The target was the CRISPR type III-B/RAMP module-associated protein Cmr5.

Target sequence: MEPYNLIKESIELYDRIYRSIISKLQDEKKVSNLESSLRARSREMPSLIQEIGLIGALSYCFSKGSEYEEIIKIIEGESNKDKIKEYAKKTDAGYSIYLYILLNAINHTKLLQVEINKPYEAIKQLSINLNKTRIIERMIFPYLLQIKRLCEASLRSGEEV

Starting nanobody, numbered sequentially along the chain: QVQLQESGGGLVQAGGSLRLSCTTSGLGNDIIYYSWFRQAPGEEREFVGAIYGLSGSTDYADSVKGRFTISRDNAKNTFYLQMNSLKTEDTAVYYCAARGRRTGGGLQPKTYWGQGTQVTVSS

Folding the sequences together gives this model.
């Protein structure tokens, strides 16, 4: 099976997330909670997937994050400035953004197609397709490492301010 | 060290055009994006548009799409905001900004701001 260029897809996805949310925040004196949270998730999640598997990691992000549907609206262009500022204050925003990253990474493998706006259904699909889930888990690791590198290069942590 | 300076603001009649310039120093090649923001009296600073890193992709606020264009001249360390079909609602102080990328050279992933230039659109 000809592999799709997952690294290219990861860069394009990150660019969309950055343009839709991060670039529109203007307070240079404070690192937004969203920026810090996403950076932290990007560093921890590849290791977590190795520890508890892809289904475990998806379930973790789903349980920890809030307002996932608002995140989709923001990233896909249906939000205004006031919503972005409001969401930027939430310390759990990184879990919802990372859930979005994971669901897109799954779809980019072309081995399964999940609905981005239905994360619970995506978890159920993976649980009944365990052979494909294992393959997907390994295929997306470079994708997630590229996301980590982009986050490290472009986002601040709270300690850096 | 890092400096951004806007120029080209002024008074223009509605329907007219104006080009703002932002001259940069200290930024090198370690920039995620270049952008413009504006602030009208009594309002919060709002995003106008940006031009991104390697892709060269652009993004604009809905209120200015189709009328404003961001471009860059690397040889002059300058980026521009071309504003066409100006409306009285475009009256604001316009700020240029650049977002740094973390590198070994000391540039930080934060937004660096210019001083602002006034644009006034009269009817």
């Amino acid at each position: 099976m000809e592999p799709y260029n997952l690294i290219k897809e990861s860069i394009e996805l990150y660019d969309r997330i950055y343009r839709s949310i991060i670039s529109k925040l203007q307070d240079e004196k404070k690192v937004s909670n969203l920026e810090s949270s996403l950076r932290a998730r990007s560093r921890e999640m590849p290791s977590l997937i190795q520890e508890i598997g892809l289904i475990g990691a998806l379930s973790y992000c789903f349980s920890k994050g809030s307002e996932y549907e608002e995140i989709i609206k923001i990233i896909e262009g249906e939000s205004n400035k006031d919503k972005i500022k409001e969401y930027a204050k939430k310390t759990d925003a990184g879990y919802s953004i990372y859930l979005y990253i994971l669901l897109n990474a799954i779809n980019h493998t072309k081995l399964l197609q999940v609905e981005i706006n239905k994360p619970y259904e995506a978890i159920k699909q993976l649980s009944i397709n365990l052979n494909k889930t294992r393959i997907i888990e390994r295929m997306i690791f470079p994708y997630l490492l590229q996301i980590k590198r982009l986050c490290e290069a472009s986002l601040r942590s709270g300690e850096e301010v | 060290q890092v400096q951004l300076q806007e120029s080209g603001g002024g008074l223009v009649q509605a329907g007219g055009s104006l080009r703002l310039s932002c001259t940069t120093s200290g930024l090198g090649n370690d920039i995620i994006y270049y952008s413009w923001f504006r602030q009208a009296p009594g309002e919060e600073r709002e995003f106008v548009g940006a031009i991104y890193g390697l892709s060269g992709s652009t993004d604009y606020a809905d209120s200015v799409k189709g009328r404003f264009t961001i471009s860059r001249d690397n040889a002059k360390n300058t980026f521009y905001l071309q504003m066409n079909s100006l409306k009285t609602e475009d009256t604001a102080v316009y700020y240029c900004a650049a977002r740094g990328r973390r590198t070994g050279g000391g540039l930080q992933p934060k937004t660096y701001w210019g001083q602002g230039t006034q644009v006034t659109v009269s009817s």

All structures and binding outcomes were computed, and none was measured.

## Trial 1: T111A

Binder T111, in CDR3, only grazed target E28. Once T111A was made, the predicted interaction was undermined, and the starting design remained the current lead. The variant had no reliable pose, a loss that so faint a contact did not explain.

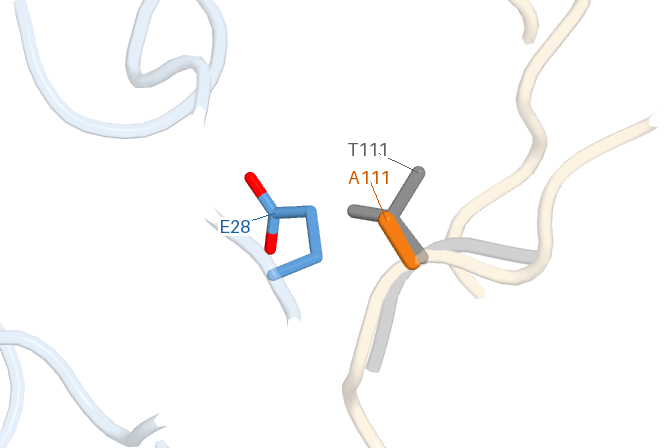
T111A near target E28, with the old side chain in gray, the new one in orange and target residues in blue. Only one of the repeated predictions is pictured each time, with dashes for its possible hydrogen bonds; the discussion ignores those that don't recur across predictions.

## Trial 2: Y112N

Binder Y112, also in CDR3, made no consistent contact with the target. Relative to the current lead, Y112N was predicted to disfavor complex formation and was dropped. No dependable pose emerged. The aromatic ring may have supported the binder's own structure.

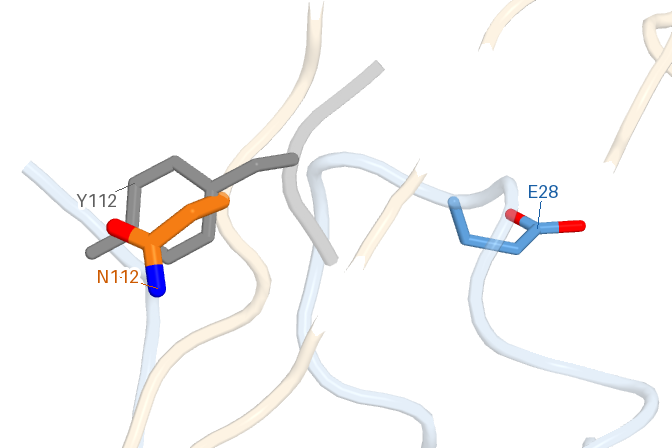
Y112N, shown with target E28.

## Trial 3: Y33E

Y33E replaced a CDR1 tyrosine that rested against target Y18 and S23. Predicted affinity rose, and the variant became the current lead. Binder E33 kept that packing and added hydrogen bonds to target Y18, S23 and Q26. Binder Y52 and R99 gained packing against target Y18, and binder T111 a hydrogen bond to target Q26, while binder R101 lost its packing against target A153. The carboxylate probably suited this patch because it could accept hydrogen bonds from the clustered hydroxyl and amide groups.

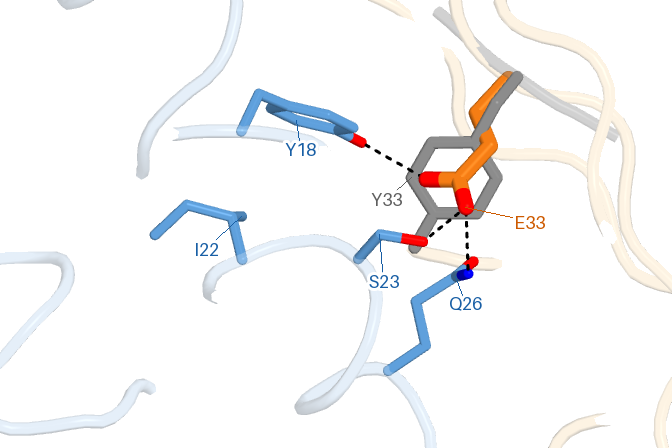
Y33E among target Y18, I22, S23 and Q26.

## Trial 4: R102H, P109K and K110R

In CDR3, binder R102 formed a salt bridge with target E160 and hydrogen bonds to the target backbone at E152, A153 and L155. Binder P109 lay against target S154, L155 and R156, and binder K110 brushed target R156. Applied together, R102H, P109K and K110R were predicted to be highly detrimental to binding and were discarded. The variant could not be placed with confidence. Losing the arginine's reach or the proline's rigidity may have contributed, but this trial did not separate them.

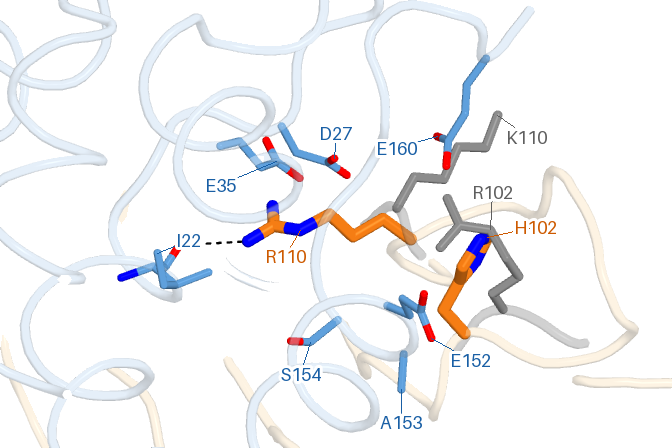
R102H and K110R, with target residues including E152, A153, S154 and E160.

## Trial 5: I32V, Y52W and S57Y

Binder I32, in CDR1, touched target Y18 and S154. In CDR2, binder Y52 lay along target Y18, R19 and S23, hydrogen bonding to the serine, and binder S57 met target R19. Once I32V, Y52W and S57Y were made, the modelled interaction was severely undermined, and the current lead stood. No credible pose was found, possibly because the larger rings crowded the target helix around R19.

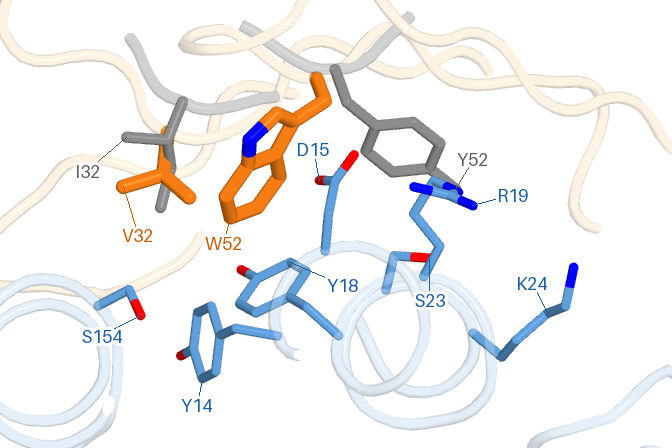
Y52W and I32V, with target residues including Y18, R19, S23 and S154.

## Trial 6: Y52M

Y52M removed the binder ring and hydroxyl that engaged target Y18, R19 and S23. Relative to the current lead, it was predicted to disfavor complex formation and was not kept. Binder M52 contacted target D15, Y18 and R19 but no longer S23. Hydrogen bonds from binder E33 to target Y18 and from binder T111 to target Q26 also disappeared. New ones, from binder S57 to target R19 and from binder Q108 to the target S157 backbone, apparently did not compensate. The tyrosine may have helped align the surrounding polar network.

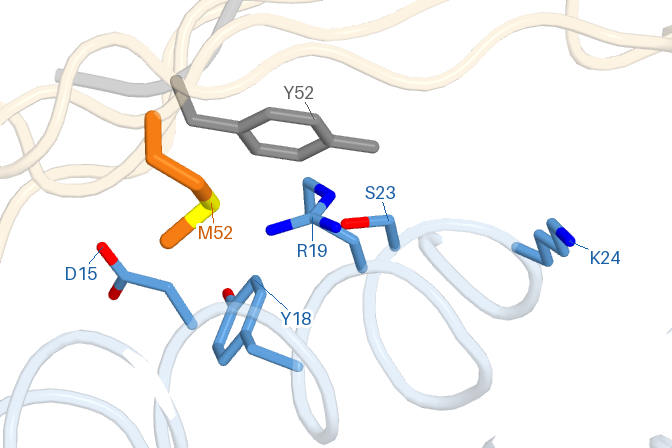
Y52M beside target D15, Y18, R19, S23 and K24.

## Trial 7: I32V, E33G and Y52F

Binder I32, E33 and Y52 all touched target Y18, and the latter two hydrogen bonded to target S23. With I32V, E33G and Y52F, predicted affinity fell sharply, and the set was rejected. The pose was unresolved. Removing both the carboxylate and the hydroxyl plausibly dismantled the bonding around target S23, although no single change could be blamed.

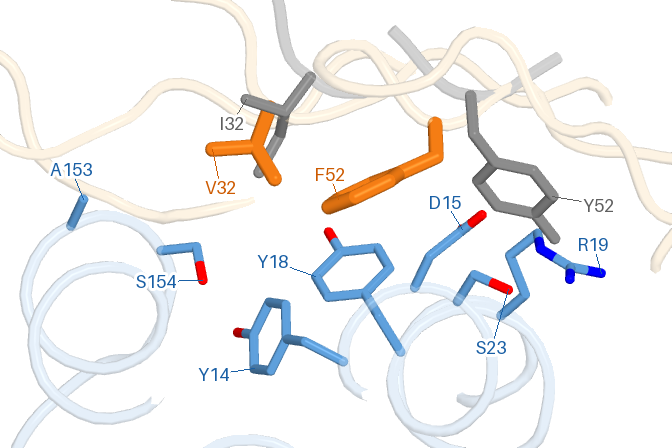
Y52F and I32V, with target residues including Y18, R19, S23 and S154.

## Trial 8: I32V, R101F and Q108N

Binder I32 contacted target Y18 and S154. In CDR3, binder R101 scarcely reached target A153, and binder Q108 had no steady partner. Applied together, I32V, R101F and Q108N were predicted to benefit binding, and all entered the current lead. Binder V32 preserved the isoleucine's contacts, F101 settled against target A153 and S154, and binder N108 skimmed target E160. Binder S57 lost its packing against target R19. A phenyl ring covering small residues at a helix end was a plausible source of the gain, but it was not tested alone.

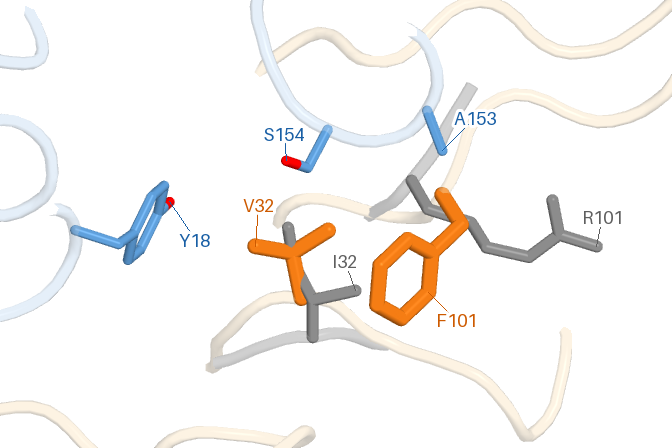
I32V and R101F beside target Y18, A153 and S154.

## Trial 9: L54P

Binder L54, in CDR2, nestled against target Y14 and L150. Once L54P was made, the predicted interaction was greatly weakened, so leucine was retained. The variant lacked a trustworthy pose. Proline probably gave up hydrophobic contact and may also have distorted the loop.

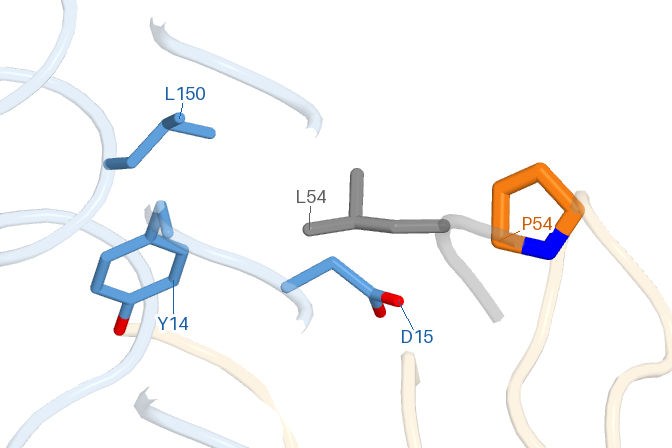
L54P laid onto the earlier design's pose, with target Y14, D15 and L150.

## Trial 10: R102H

Binder R102 paired with target E160, bonded to the target backbone at E152 and A153, and sat near the like charge of target R39. Relative to the current lead, R102H was predicted to strongly disfavor complex formation and was dropped. Binder H102 kept the packing and backbone bond at target A153 but lost the links to target E152 and E160. Binder P109 lost its packing against target A153, while binder N108 gained a hydrogen bond to target S157. Arginine's reach and charge seemed to outweigh any repulsion from target R39.

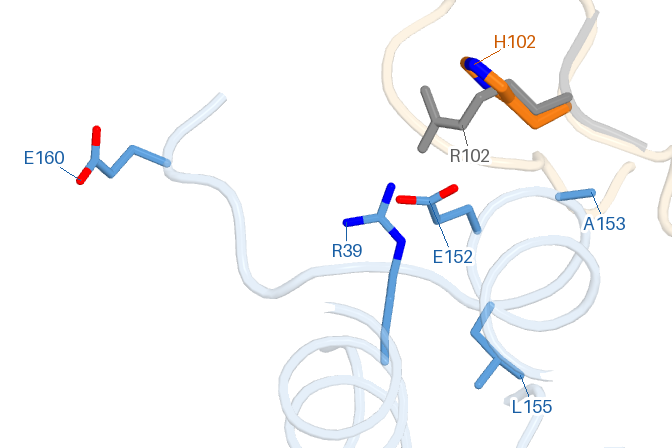
R102H among target R39, E152, A153, L155 and E160.

## Trial 11: E33A

E33A removed the binder carboxylate that hydrogen bonded to target Y18, S23 and Q26. Computed affinity dropped steeply, and glutamate stayed. No convincing pose remained. Alanine presumably supplied neither glutamate's hydrogen bonds nor the packing of the original tyrosine.

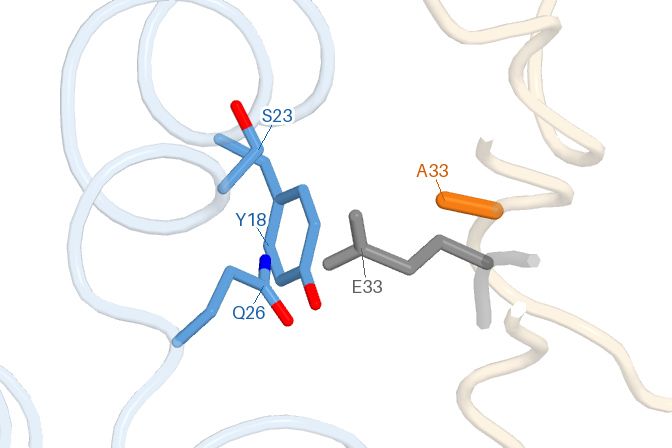
E33A with target Y18, S23 and Q26.

## Trial 12: S35N

Binder S35, in CDR1, made only glancing contact with target Q26. Applied to this binder, S35N was predicted to be highly detrimental to binding and was not adopted. Binder N35 hydrogen bonded to target Q26, and binder E33 and S57 gained packing against target Q26 and R19, respectively. However, binder E44 lost its salt bridge with target K85, and binder F47 and P109 lost packing against target K24 and A153, respectively. The larger side chain may have shifted the binder, trading distant contacts for local ones.

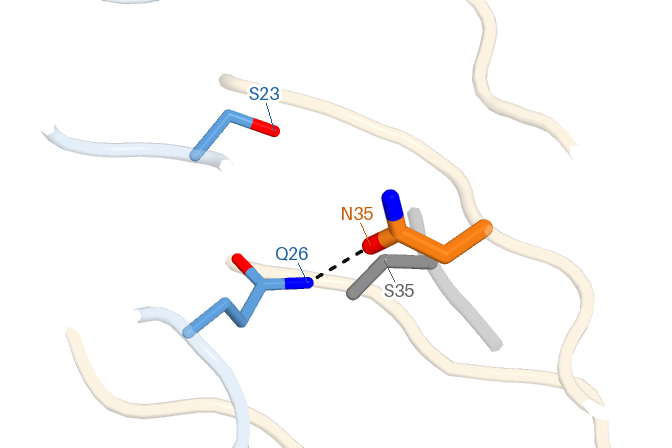
S35N beside target S23 and Q26.

## Trial 13: E33L, Y52Q and P109M

Binder E33 and Y52 engaged the target helix around Y18 and S23, while binder P109 rested on target A153 and S154. Once E33L, Y52Q and P109M were made, the predicted interaction was badly undermined, and none was carried forward. The binder's placement was uncertain. Leucine's inability to replace the glutamate hydrogen bonds was one possible cause among the combined changes.

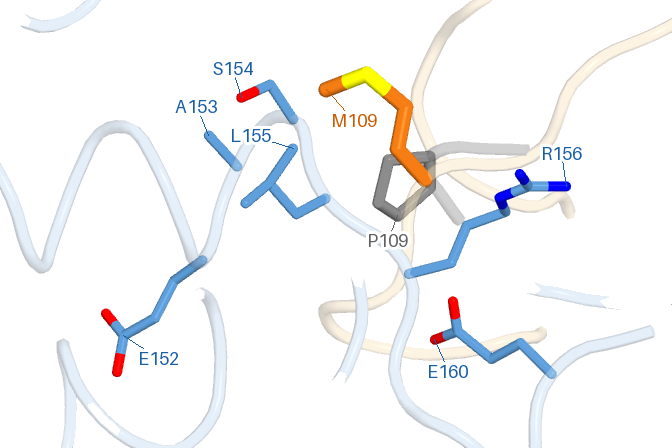
P109M laid onto the earlier design's pose, with target residues including A153, S154, L155 and R156.

## Trial 14: Y52V

Y52V shortened the binder side chain that spanned target Y18, R19 and S23. Relative to the current lead, it was predicted to disfavor complex formation heavily and was rejected. No reliable pose was obtained. Valine, like methionine, lacked the hydroxyl, and its shorter reach probably sacrificed more packing as well.

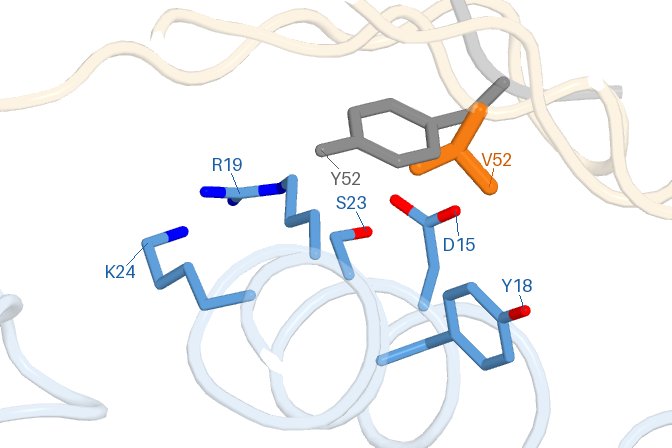
Y52V with target D15, Y18, R19, S23 and K24.

## Trial 15: L107P

L107P altered a CDR3 residue with no persistent target contact. Predicted affinity increased, and the variant became the current lead. Binder P107 likewise had no steady partner, so contacts did not explain the gain. Proline may have restrained the loop in a favorable shape.

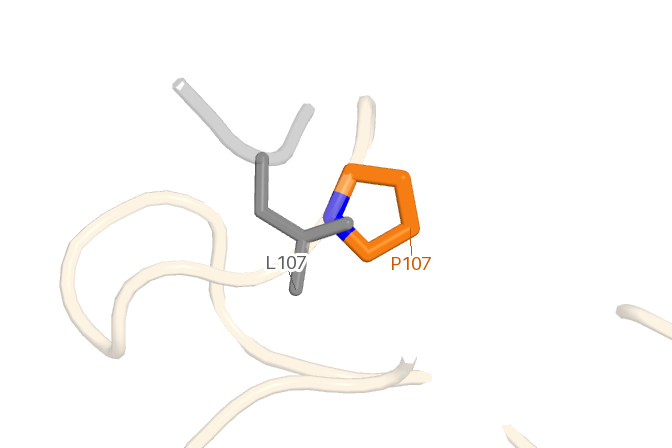
L107P, with no target residue close enough to be drawn.

## Trial 16: V32T, D59E and P109Y

Binder V32 touched target Y18 and S154, binder D59 in CDR2 formed a salt bridge with target K24, and binder P109 lay against target A153, S154 and L155. Applied together, V32T, D59E and P109Y were predicted to be very detrimental to binding and were discarded. The complex could not be modelled confidently. Added polarity, a displaced carboxylate or a bulky ring replacing proline could each have contributed.

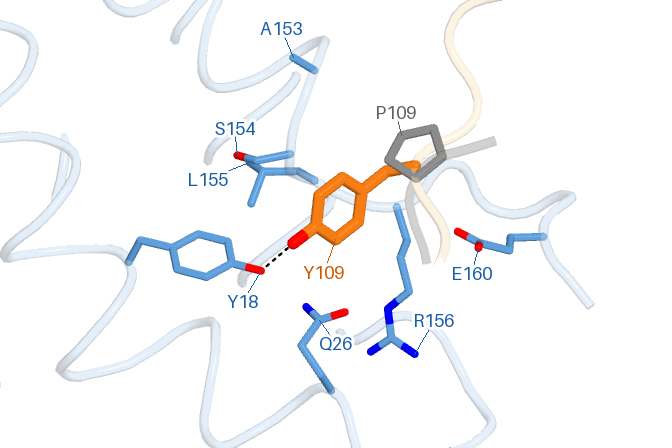
P109Y, with target residues including A153, S154, L155 and R156.

## Final design and target preferences

The best design carried I32V, Y33E, R101F, L107P and Q108N. It was predicted to bind far better than the starting nanobody, with moderate confidence in the modelled interface.

Final sequence: QVQLQESGGGLVQAGGSLRLSCTTSGLGNDIVEYSWFRQAPGEEREFVGAIYGLSGSTDYADSVKGRFTISRDNAKNTFYLQMNSLKTEDTAVYYCAARGFRTGGGPNPKTYWGQGTQVTVSS

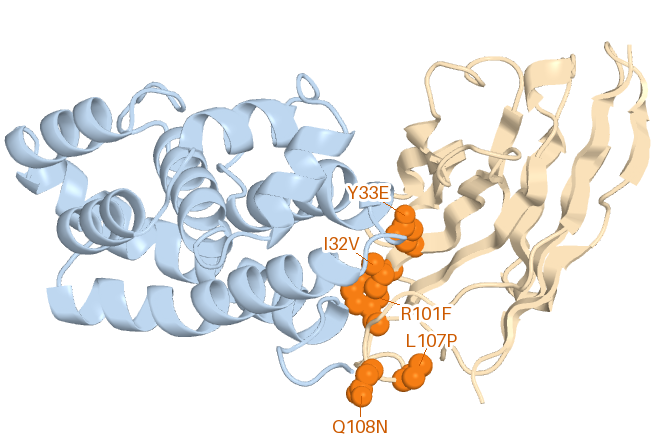
The whole final complex, with the target in pale blue, the binder in pale orange and side chains that differ from the start as orange spheres.

Around target Y18, S23 and Q26, the predictions favored packing combined with hydrogen bonds, supplied by glutamate at binder position 33 and tyrosine at 52. They also favored hydrophobic binder L54 against target Y14 and L150, though only proline was tried in its place, and small serine over asparagine at binder position 35. Binder D59, E44 and R99 formed salt bridges with target K24, K85 and E35, respectively, but none was tested alone.

Around target A153 and S154, the predictions favored arginine over histidine at binder position 102, although the final model retained only its contacts with target A153. Nonpolar binder V32, F101 and P109 covered this patch, with their separate contributions unresolved, and proline was preferred at the noncontacting binder position 107.

The predictions argued against truncating binder E33, replacing binder Y52 with an aliphatic residue, or placing proline at binder position 54. They also favored keeping binder T111 and Y112, where changes were costly despite little or no initial contact with the target.